# Shaping a nanobody to a PepSY-like domain

An arginine sits on one strand of this target, next to a tyrosine and an isoleucine. Its long side chain offers a binder both a greasy stem to lean against and a charged tip that donates hydrogen bonds. Nearby are short helices where acidic residues mix with aromatic rings and proline.

The target is a beta-lactamase-inhibitor-like, PepSY-like domain-containing protein from Bacteroidales, and the sequence here may be just one domain of it. The binder is a nanobody. All the structures and effects below are model predictions, and none has been tested in an experiment.

Target: MPAPISEFVSRYFPEQDVTEFGSTDDGYLVRLRNSAAITFNNNYYWLSINGYGGTLPQMLLFDEFPPALYEHLQAMEELNNVYAVSRDHRSYFVRLLDSDISYDIATGDITRKN

Starting nanobody: QVQLVETGGGLVQTGGSLRLSCKASGRIRTTNAMGWFRQAPGKERDFVAKISWSSGYTTYADSVKGRFTISRDNASNMVYLLMNNLKPEDTAVYYCAAALMGGTGYYLPEAYDYWGQGTQVTVSS

Folding the sequences together gives this model.
Amino acid sequence: MPAPISEFVSRYFPEQDVTEFGSTDDGYLVRLRNSAAITFNNNYYWLSINGYGGTLPQMLLFDEFPPALYEHLQAMEELNNVYAVSRDHRSYFVRLLDSDISYDIATGDITRKN
Amino acid sequence: QVQLVETGGGLVQTGGSLRLSCKASGRIRTTNAMGWFRQAPGKERDFVAKISWSSGYTTYADSVKGRFTISRDNASNMVYLLMNNLKPEDTAVYYCAAALMGGTGYYLPEAYDYWGQGTQVTVSS
């Protein structure tokens, strides 16, 4: 497992064992004992983080989310309700308990879908 | 939408110290991380250091670990690079950069969306 990926897992999921590691032409997949899954591109940028019934770690949100997105979730009192996130070159897509949020990377604009 | 201006470059003797500064302005709340890169004549831009804006988590290139320190001042929107024990090999133009997306690919220039104009550092023997 590439060092940047193992460092990511140990930093944000320190009490989880890796149960699956796969590589493809397009990137990497990590699955954890608690069912969480992370995908990375070939440059080790995470593309998706899914708790699969669990919430995402607070340190991950604080460190990996842009301040505007983090502060918005904090103001909504939703930091403890983040179940998944994905991103592409344009947006973050955050899954909450009863709604989804998109965040525009370039502008910081946030849209909520119930 | 983020503007970056570097200052603090100059001529310094081997073993000396220098502190670079980067003033960030504009939509800085969309910035996940700040970095320093350097480019020697005829070479590509090389990663030096990165700091996460919210958490202050830092990462360094192996060639500068223990000698260079990246830091930030959120109140003034400043990022600093303190360079100690400078060597002739550290001679380069130093660039401040801002990344809108965080991640472990921070060592690649392509990971950064905004760049300053650069400041020259020259280390004499």

Numbering runs sequentially along each chain and follows no antibody scheme. At the outset, the nanobody's CDR1 loop reaches target Thr107 and the stretch from Glu64 to Glu71. CDR2 covers target Phe62, Asp63, Pro67 and Arg11, while CDR3 runs from target Ile105 and Arg87 toward Tyr45 and Phe8.

In each step, a script makes one or more substitutions in the parent, meaning the best design so far. Substitutions always refer to the binder.

## Around the target's Ile105 and Arg87

Step 1 is L100I, in CDR3, where the leucine rests against target Ile105. Following L100I, this binder is predicted to bind far less tightly, and the model cannot place it reliably. Isoleucine is just as hydrophobic as leucine but branches closer to the backbone, so shape probably matters here as well as greasiness. The parent keeps its leucine.

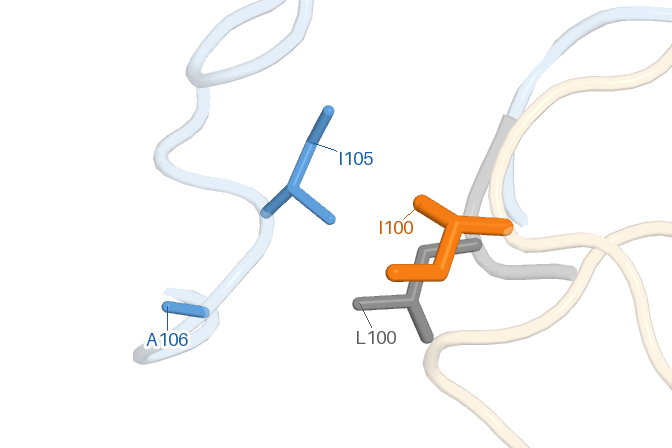
L100I beside target Ile105 and Ala106, with the old side chain in gray, the new one in orange and target residues in blue. Throughout, dashed lines are the polar contacts of just the one model drawn; the text goes by what most predictions agree on, which may be fewer bonds.

Step 2 combines R27G/S52K/G103S. Binder Arg27 lies against target Thr107 and hydrogen-bonds to its backbone, Ser52 grazes target Asp63, and Gly103 skims target Tyr45, Glu64 and Arg87. The trio greatly weakens predicted binding, leaves the docking uncertain and is discarded. Losing the arginine's grip could be responsible, as could adding a side chain at 103, but the three effects cannot be separated.

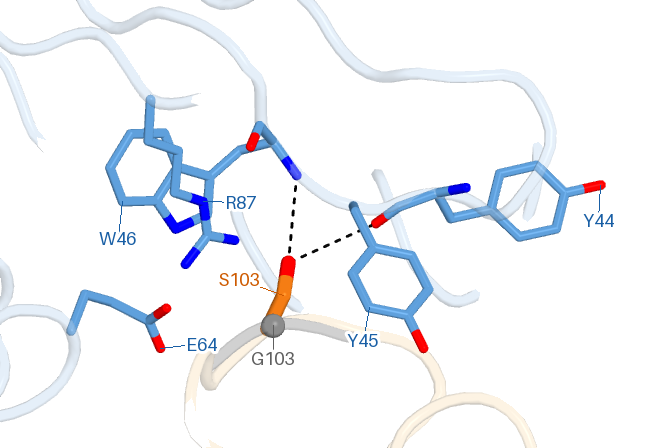
G103S with target Tyr44, Tyr45, Trp46, Glu64 and Arg87.

Step 3 brings T31F/M101D/T104Y. Binder Thr31 only brushes target Pro67, while Met101 lies along target Arg87 and Ile105. Thr104 meets target Pro4, Phe8 and Tyr44, hydrogen-bonding to the Tyr44 backbone. As long as these substitutions are included, the binder is expected to fall far short of the parent, and no dependable complex emerges. Aspartate might seem a natural partner for Arg87, but it gives up methionine's nonpolar reach. Either new ring could also crowd the interface. All three are dropped.

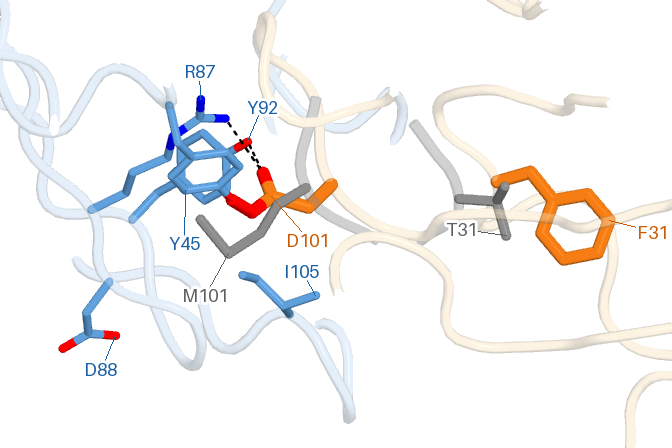
The T31F/M101D variant, with target Tyr45, Arg87, Asp88, Tyr92 and Ile105.

Step 4 changes that same methionine alone, with M101I, at its contact with target Arg87 and Ile105. Afterward the binder is predicted to hold the target far less tightly, with no clear bound position. A hydrophobic replacement is apparently not enough: a long, flexible chain may fit between these residues where a short, branched one cannot. Met101 stays.

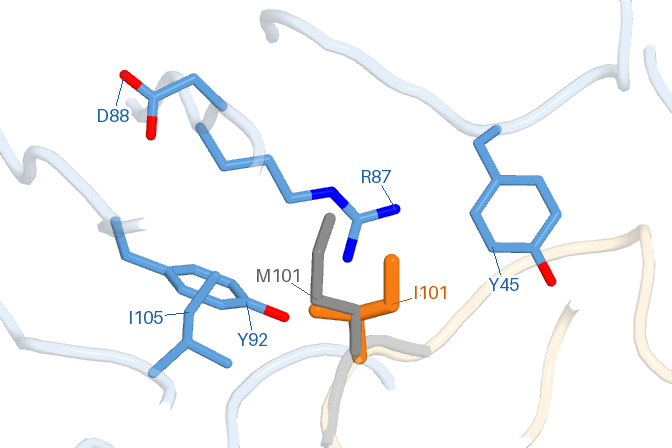
M101I among target Tyr45, Arg87, Asp88, Tyr92 and Ile105.

Step 5 is R29L/T30S/G102P. Binder Arg29 makes a salt bridge with target Glu71 and a backbone-to-backbone hydrogen bond with target Ala68. Thr30 sits lightly against target Pro66, Tyr103, Ile105, Thr107 and Gly108, and the Gly102 backbone hydrogen-bonds to target Arg87. The set sharply weakens modelled binding and is rejected. With no trustworthy structure and changes in two loops, this step alone cannot identify the cause.

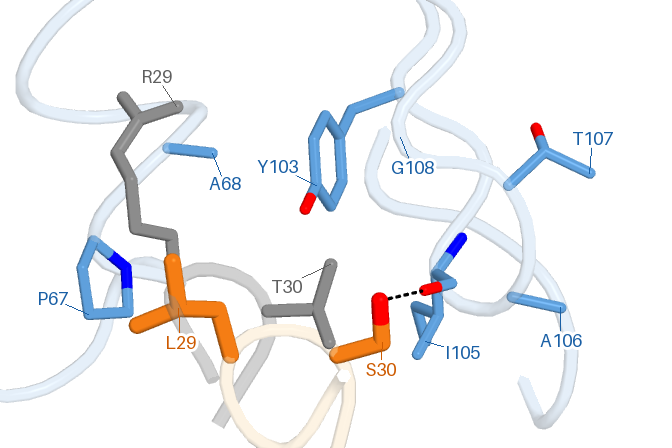
R29L/T30S near target Pro67, Ala68, Tyr103 and the Ile105 to Gly108 loop.

Step 6 takes G102P by itself, replacing the glycine whose backbone bonds to target Arg87. With G102P included, the binder is expected to underperform the parent badly, and again it finds no settled position. Proline restricts backbone angles and adds a ring where glycine has only hydrogen, so CDR3 probably cannot keep its shape against the target. This would be enough to account for step 5, leaving the other two substitutions there unjudged. Gly102 is retained.

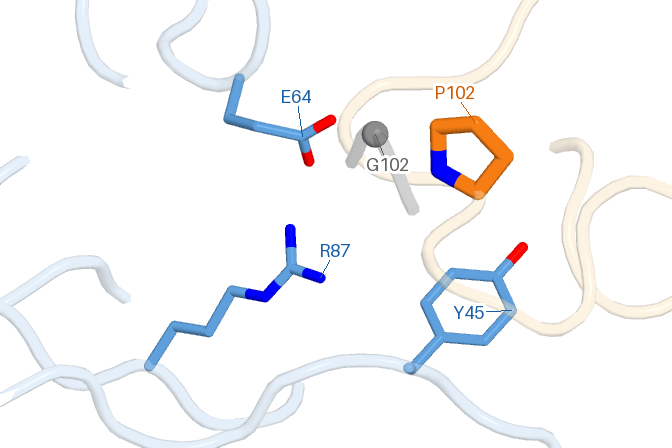
G102P laid onto the parent's pose, with target Tyr45, Glu64 and Arg87.

## The target's Phe62 to Glu71 stretch and the loop beside it

Step 7 moves to CDR2 with S54L, where the small serine contacts target Phe62. Following S54L, the binder is predicted to bind more tightly. The leucine keeps Phe62 and also reaches target Pro67 and Tyr70, while over in CDR3 the Ala111 backbone gains a hydrogen bond to target Tyr45. The rings of Phe62, Pro67 and Tyr70 form a largely nonpolar patch, which leucine probably covers better than serine can. This design becomes the parent.

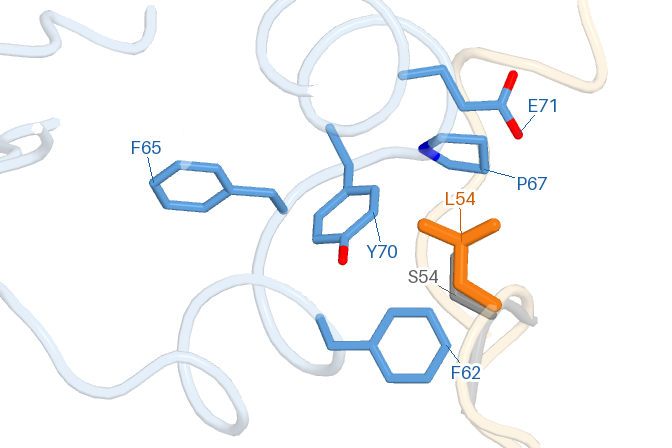
S54L with target Phe62, Phe65, Pro67, Tyr70 and Glu71.

Step 8 is R29L/M34V/A99S. Binder Arg29 touches target Ala68, bonds to its backbone and pairs with target Glu71. Neither Met34 nor Ala99 has a steady target contact. Together the substitutions strengthen predicted binding, and all three are carried forward.

Leu29 gives up the salt bridge but keeps Ala68 and its backbone bond, and adds contact with target Pro67. Val34 and Ser99 still make no steady contact. CDR3 shifts too: the Met101 backbone now bonds to target Arg87 and Tyr92, while Gly102 loses its bond to Arg87, Gly103 loses one to target Glu64, and Thr104 leaves target Pro4. Exposed salt bridges often contribute little, so nonpolar contact may be a good trade, but the gain could also come from 34 or 99 repositioning the loops.

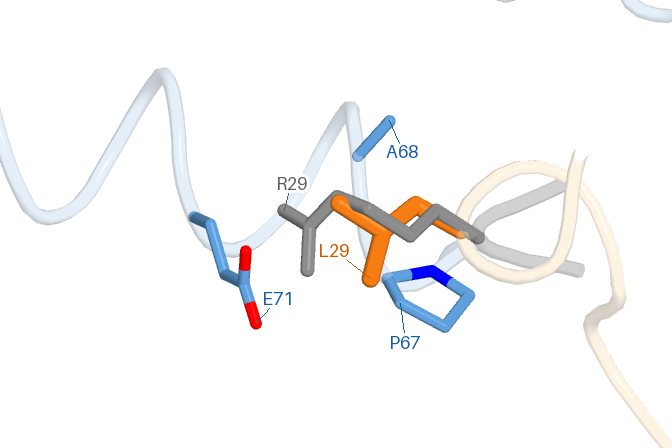
R29L next to target Pro67, Ala68 and Glu71.

Step 9 is T30N. The threonine lightly touches target Pro66, Tyr103 and the loop from Ile105 to Gly108. As long as T30N is present, the binder is expected to trail the parent by a wide margin. The asparagine does make a hydrogen bond, to the backbone of target Ala106, so a new bond is no guarantee of progress. Threonine's compact, partly nonpolar shape may suit this nook better than a longer amide. Thr30 remains.

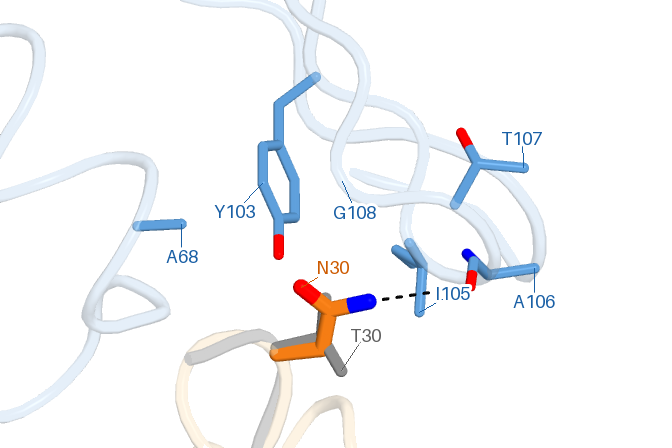
T30N with target Ala68, Tyr103, Ile105, Ala106, Thr107 and Gly108.

Step 10 combines T30S/M101Q/G105A. Binder Thr30 occupies that same nook, Met101 lies against target Arg87 and Ile105 with backbone bonds to Arg87 and Tyr92, and Gly105 grazes target Asn43, Tyr44 and Tyr45. Following these substitutions, the binder is predicted to bind far less tightly, and its placement becomes unreliable. Glutamine approximates methionine's length but is polar, which may suit Ile105 poorly. The methyl group lost at 30 or added at 105 could also matter. None is kept.

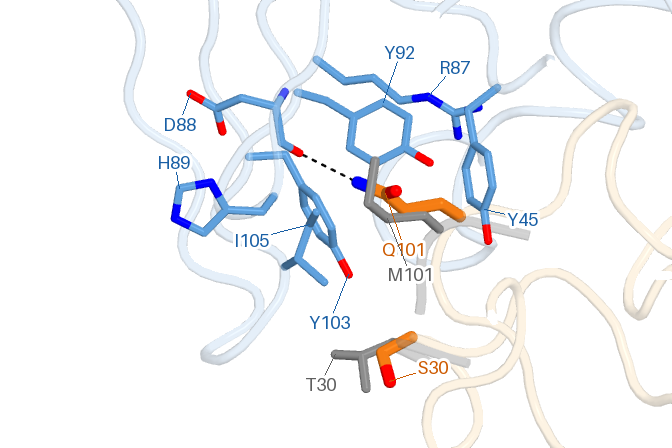
The T30S/M101Q variant, with target Tyr45, Arg87, Asp88, His89, Tyr92, Tyr103 and Ile105.

Step 11 is L29Y/N32D/Y106N. Binder Leu29 covers target Pro67 and Ala68, Asn32 touches target Pro66 and hydrogen-bonds to the Glu64 backbone, and Tyr106 brushes target Tyr45. The combination greatly weakens computed binding, gives no credible complex and is set aside. Aspartate lacks asparagine's hydrogen-bond donor and brings negative charge close to target Asp63 and Glu64. That makes N32D a plausible contributor, though its effect is not isolated.

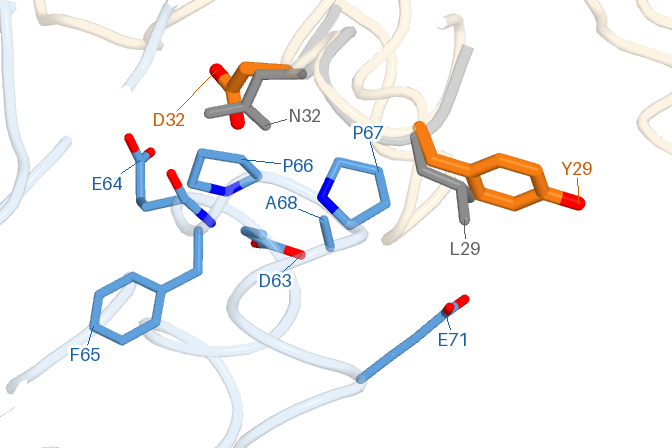
L29Y/N32D laid onto the parent's pose, with target Asp63 through Ala68 and Glu71.

Step 12 brings S55G/Y57R/L100S. Binder Ser55 sits against target Phe62 and Asp63, hydrogen-bonding to the latter. Tyr57 leans on target Arg11, and Leu100 on target Ile105. With these included, the binder is expected to do far worse than the parent, and the model cannot settle on a pose. The set removes a hydroxyl at 55 and a hydrophobic side chain at 100, either of which could be costly. The parent is unchanged.

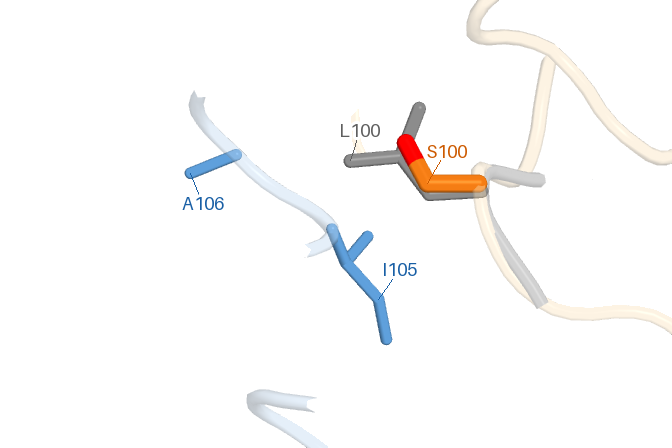
L100S beside target Ile105 and Ala106.

Step 13 is S55L alone, at the serine that meets target Phe62 and bonds to Asp63. Following S55L, predicted binding is far weaker, with no well-defined docking. The same swap helped at neighboring position 54, but this position faces a carboxylate. Leucine cannot hydrogen-bond to it and may crowd it or shield it from water. Ser55 stays.

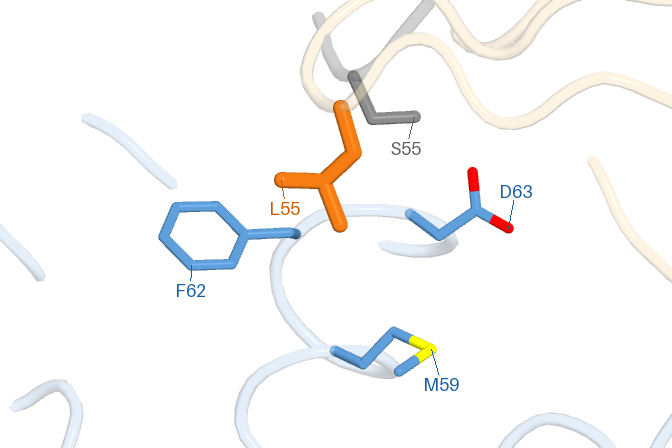
S55L with target Met59, Phe62 and Asp63.

## The target's Tyr45 loop and first helix

Step 14 is L108W, in CDR3, where the leucine contacts target Asn43. L108W leaves predicted binding about the same. The tryptophan loses Asn43 and only grazes target Tyr45, suggesting an edge position with room for a large ring but little for it to grip. The parent keeps Leu108.

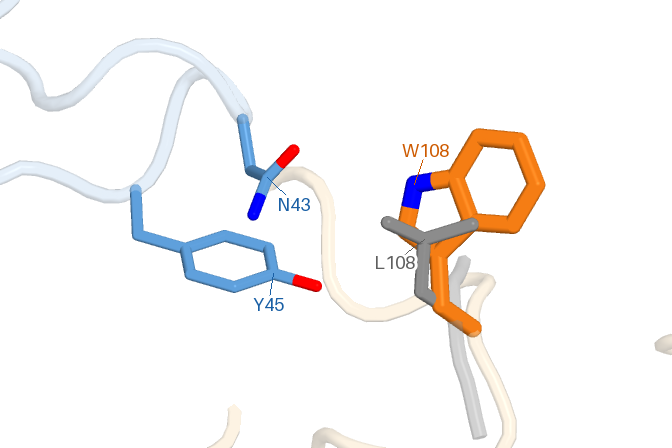
L108W near target Asn43 and Tyr45.

Step 15 takes Y57R on its own, replacing the tyrosine that leans on target Arg11. As long as Y57R is included, the binder is expected to track the parent closely. The new arginine still touches Arg11 and forms a salt bridge with target Asp63, but it also places two positive charges close together. Attraction and repulsion may roughly cancel. Tyr57 is retained, and the loss in step 12 now points more toward S55G, L100S or the combination.

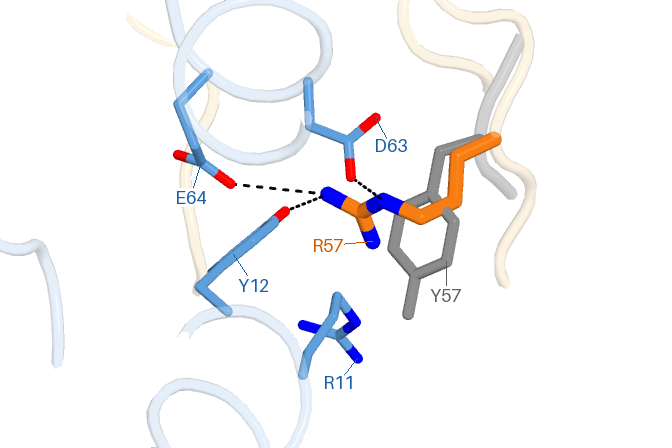
Y57R with target Arg11, Tyr12, Asp63 and Glu64.

Step 16 is T104N. In this parent, the threonine rests against target Phe8. Following T104N, the binder is predicted to bind less tightly. The asparagine touches target Tyr44 and hydrogen-bonds to the backbones of target Pro4 and Tyr44, but it loses Phe8. Those bonds probably do little more than replace bonds to water, while a useful nonpolar contact disappears. Thr104 stays.

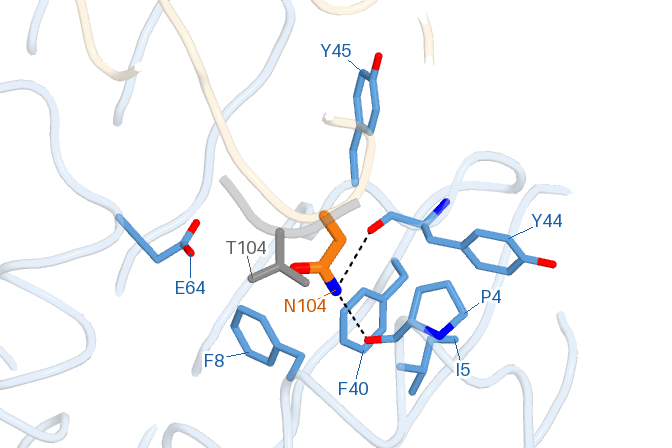
T104N with target Pro4, Ile5, Phe8, Phe40, Tyr44, Tyr45 and Glu64.

## The target's acidic pair and the binder's CDR1

Step 17 is S52Y, at a CDR2 serine that only just reaches target Asp63. S52Y strengthens modelled binding and becomes part of the parent. The tyrosine lies against Asp63 and hydrogen-bonds to target Glu64. Around it, binder Asn32 moves its hydrogen bond from the Glu64 backbone to that of Asp63, Ser55 sits less closely against Asp63, and Met101 loses its backbone bond to target Tyr92. The likely benefit is that the ring fills space serine left empty while carrying a hydroxyl out to the acid.

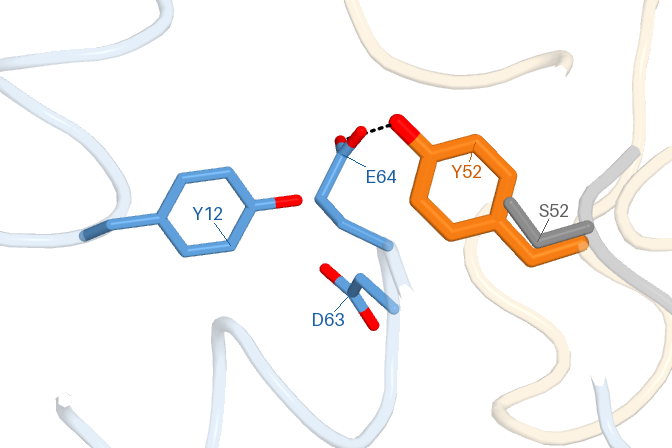
S52Y with target Tyr12, Asp63 and Glu64.

Step 18 is L29Y alone. The leucine contacts target Pro67 and Ala68, with its backbone bonded to that of Ala68. With L29Y included, the binder is expected to underperform the parent by a large margin. Tyrosine preserves both interactions with Ala68 but loses Pro67. Arginine also lacked that contact in earlier parents, so its loss may not be the whole story, and the broad, rigid ring may fit poorly here. Leu29 is kept.

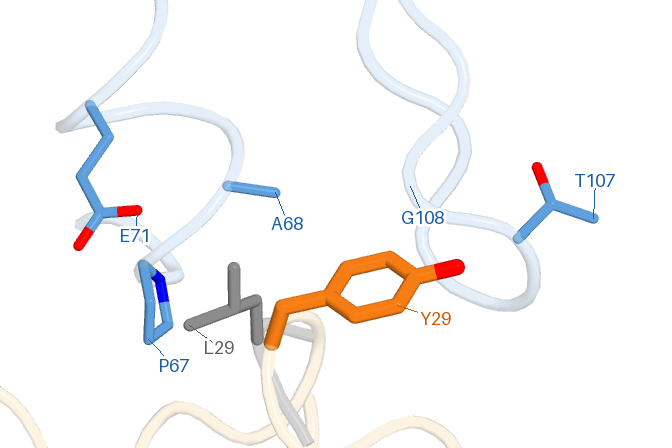
L29Y with target Pro67, Ala68, Glu71, Thr107 and Gly108.

Step 19 is I28T, at a CDR1 residue with no steady target contact. Following I28T, the binder is predicted to bind far less tightly. Threonine makes no steady contact either, but neighboring Leu29 slips off target Pro67, and Asn32 returns from the target's Asp63 backbone to that of Glu64. Direct contacts at 28 cannot explain the loss, so the isoleucine may be supporting the loop's shape. The substitution is dropped.

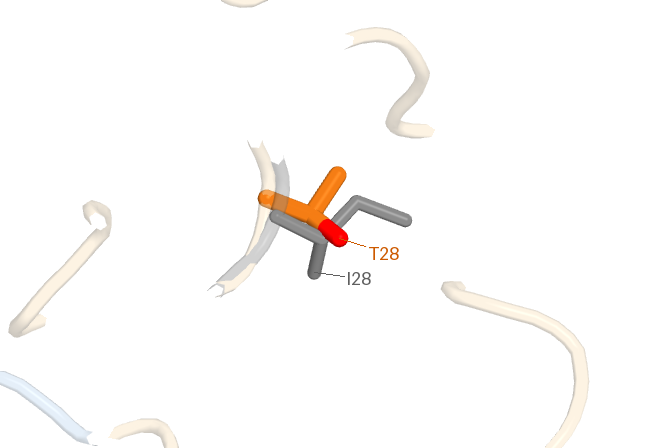
I28T, with no target residue close enough to be drawn.

## What this target wants from a binder

The best design is the one from step 17. It carries R29L/M34V/S52Y/S54L/A99S and is predicted to bind far better than the starting nanobody, with a confidently modelled interface.

Final nanobody: QVQLVETGGGLVQTGGSLRLSCKASGRILTTNAVGWFRQAPGKERDFVAKIYWLSGYTTYADSVKGRFTISRDNASNMVYLLMNNLKPEDTAVYYCAASLMGGTGYYLPEAYDYWGQGTQVTVSS

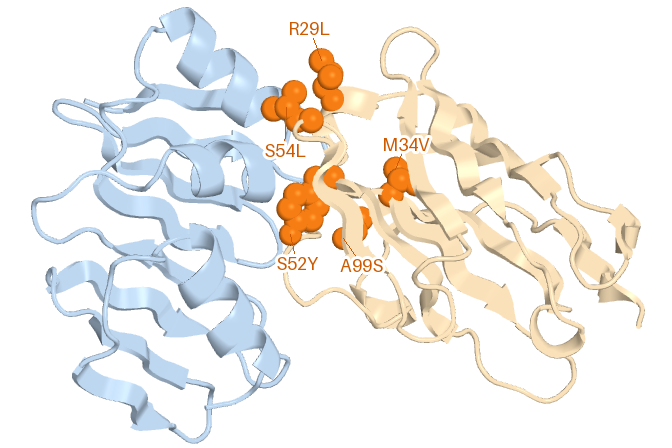
The whole final complex, with the target in pale blue, the binder in pale orange and side chains that differ from the start as orange spheres.

The predictions favor nonpolar cover around target Pro67. Leucine at binder position 54 spans Phe62, Pro67 and Tyr70, joined on Pro67 by Trp53 and by Leu29, whose advantage is seen only together with Val34 and Ser99. At the acidic pair, target Asp63 and Glu64, they favor neutral hydrogen-bond donors: a long tyrosine at 52 and a small serine at 55, with Asn32 bonding to the backbone.

In CDR3, the models prefer leucine at 100 against target Ile105, flexible methionine at 101 along Arg87 and Ile105, glycine at 102, and threonine at 104 against Phe8. In the final complex, binder Thr104 also bonds to target Glu64, and Tyr106 meets target Tyr45 and Arg87. In CDR1, Ile28 and Thr30 are worth keeping despite little direct contact. Arg27 holds target Thr107, though it is never varied alone. Positions 57 and 108 each tolerate the alternative tried singly there.

The predictions argue against isoleucine at 100 or 101, proline at 102, tyrosine at 29, leucine at 55 and threonine at 28. They also discourage trading threonine for asparagine at 30 or 104, even for new hydrogen bonds. On this surface, the models favor side chains that fit closely and leave the shape of the loops intact.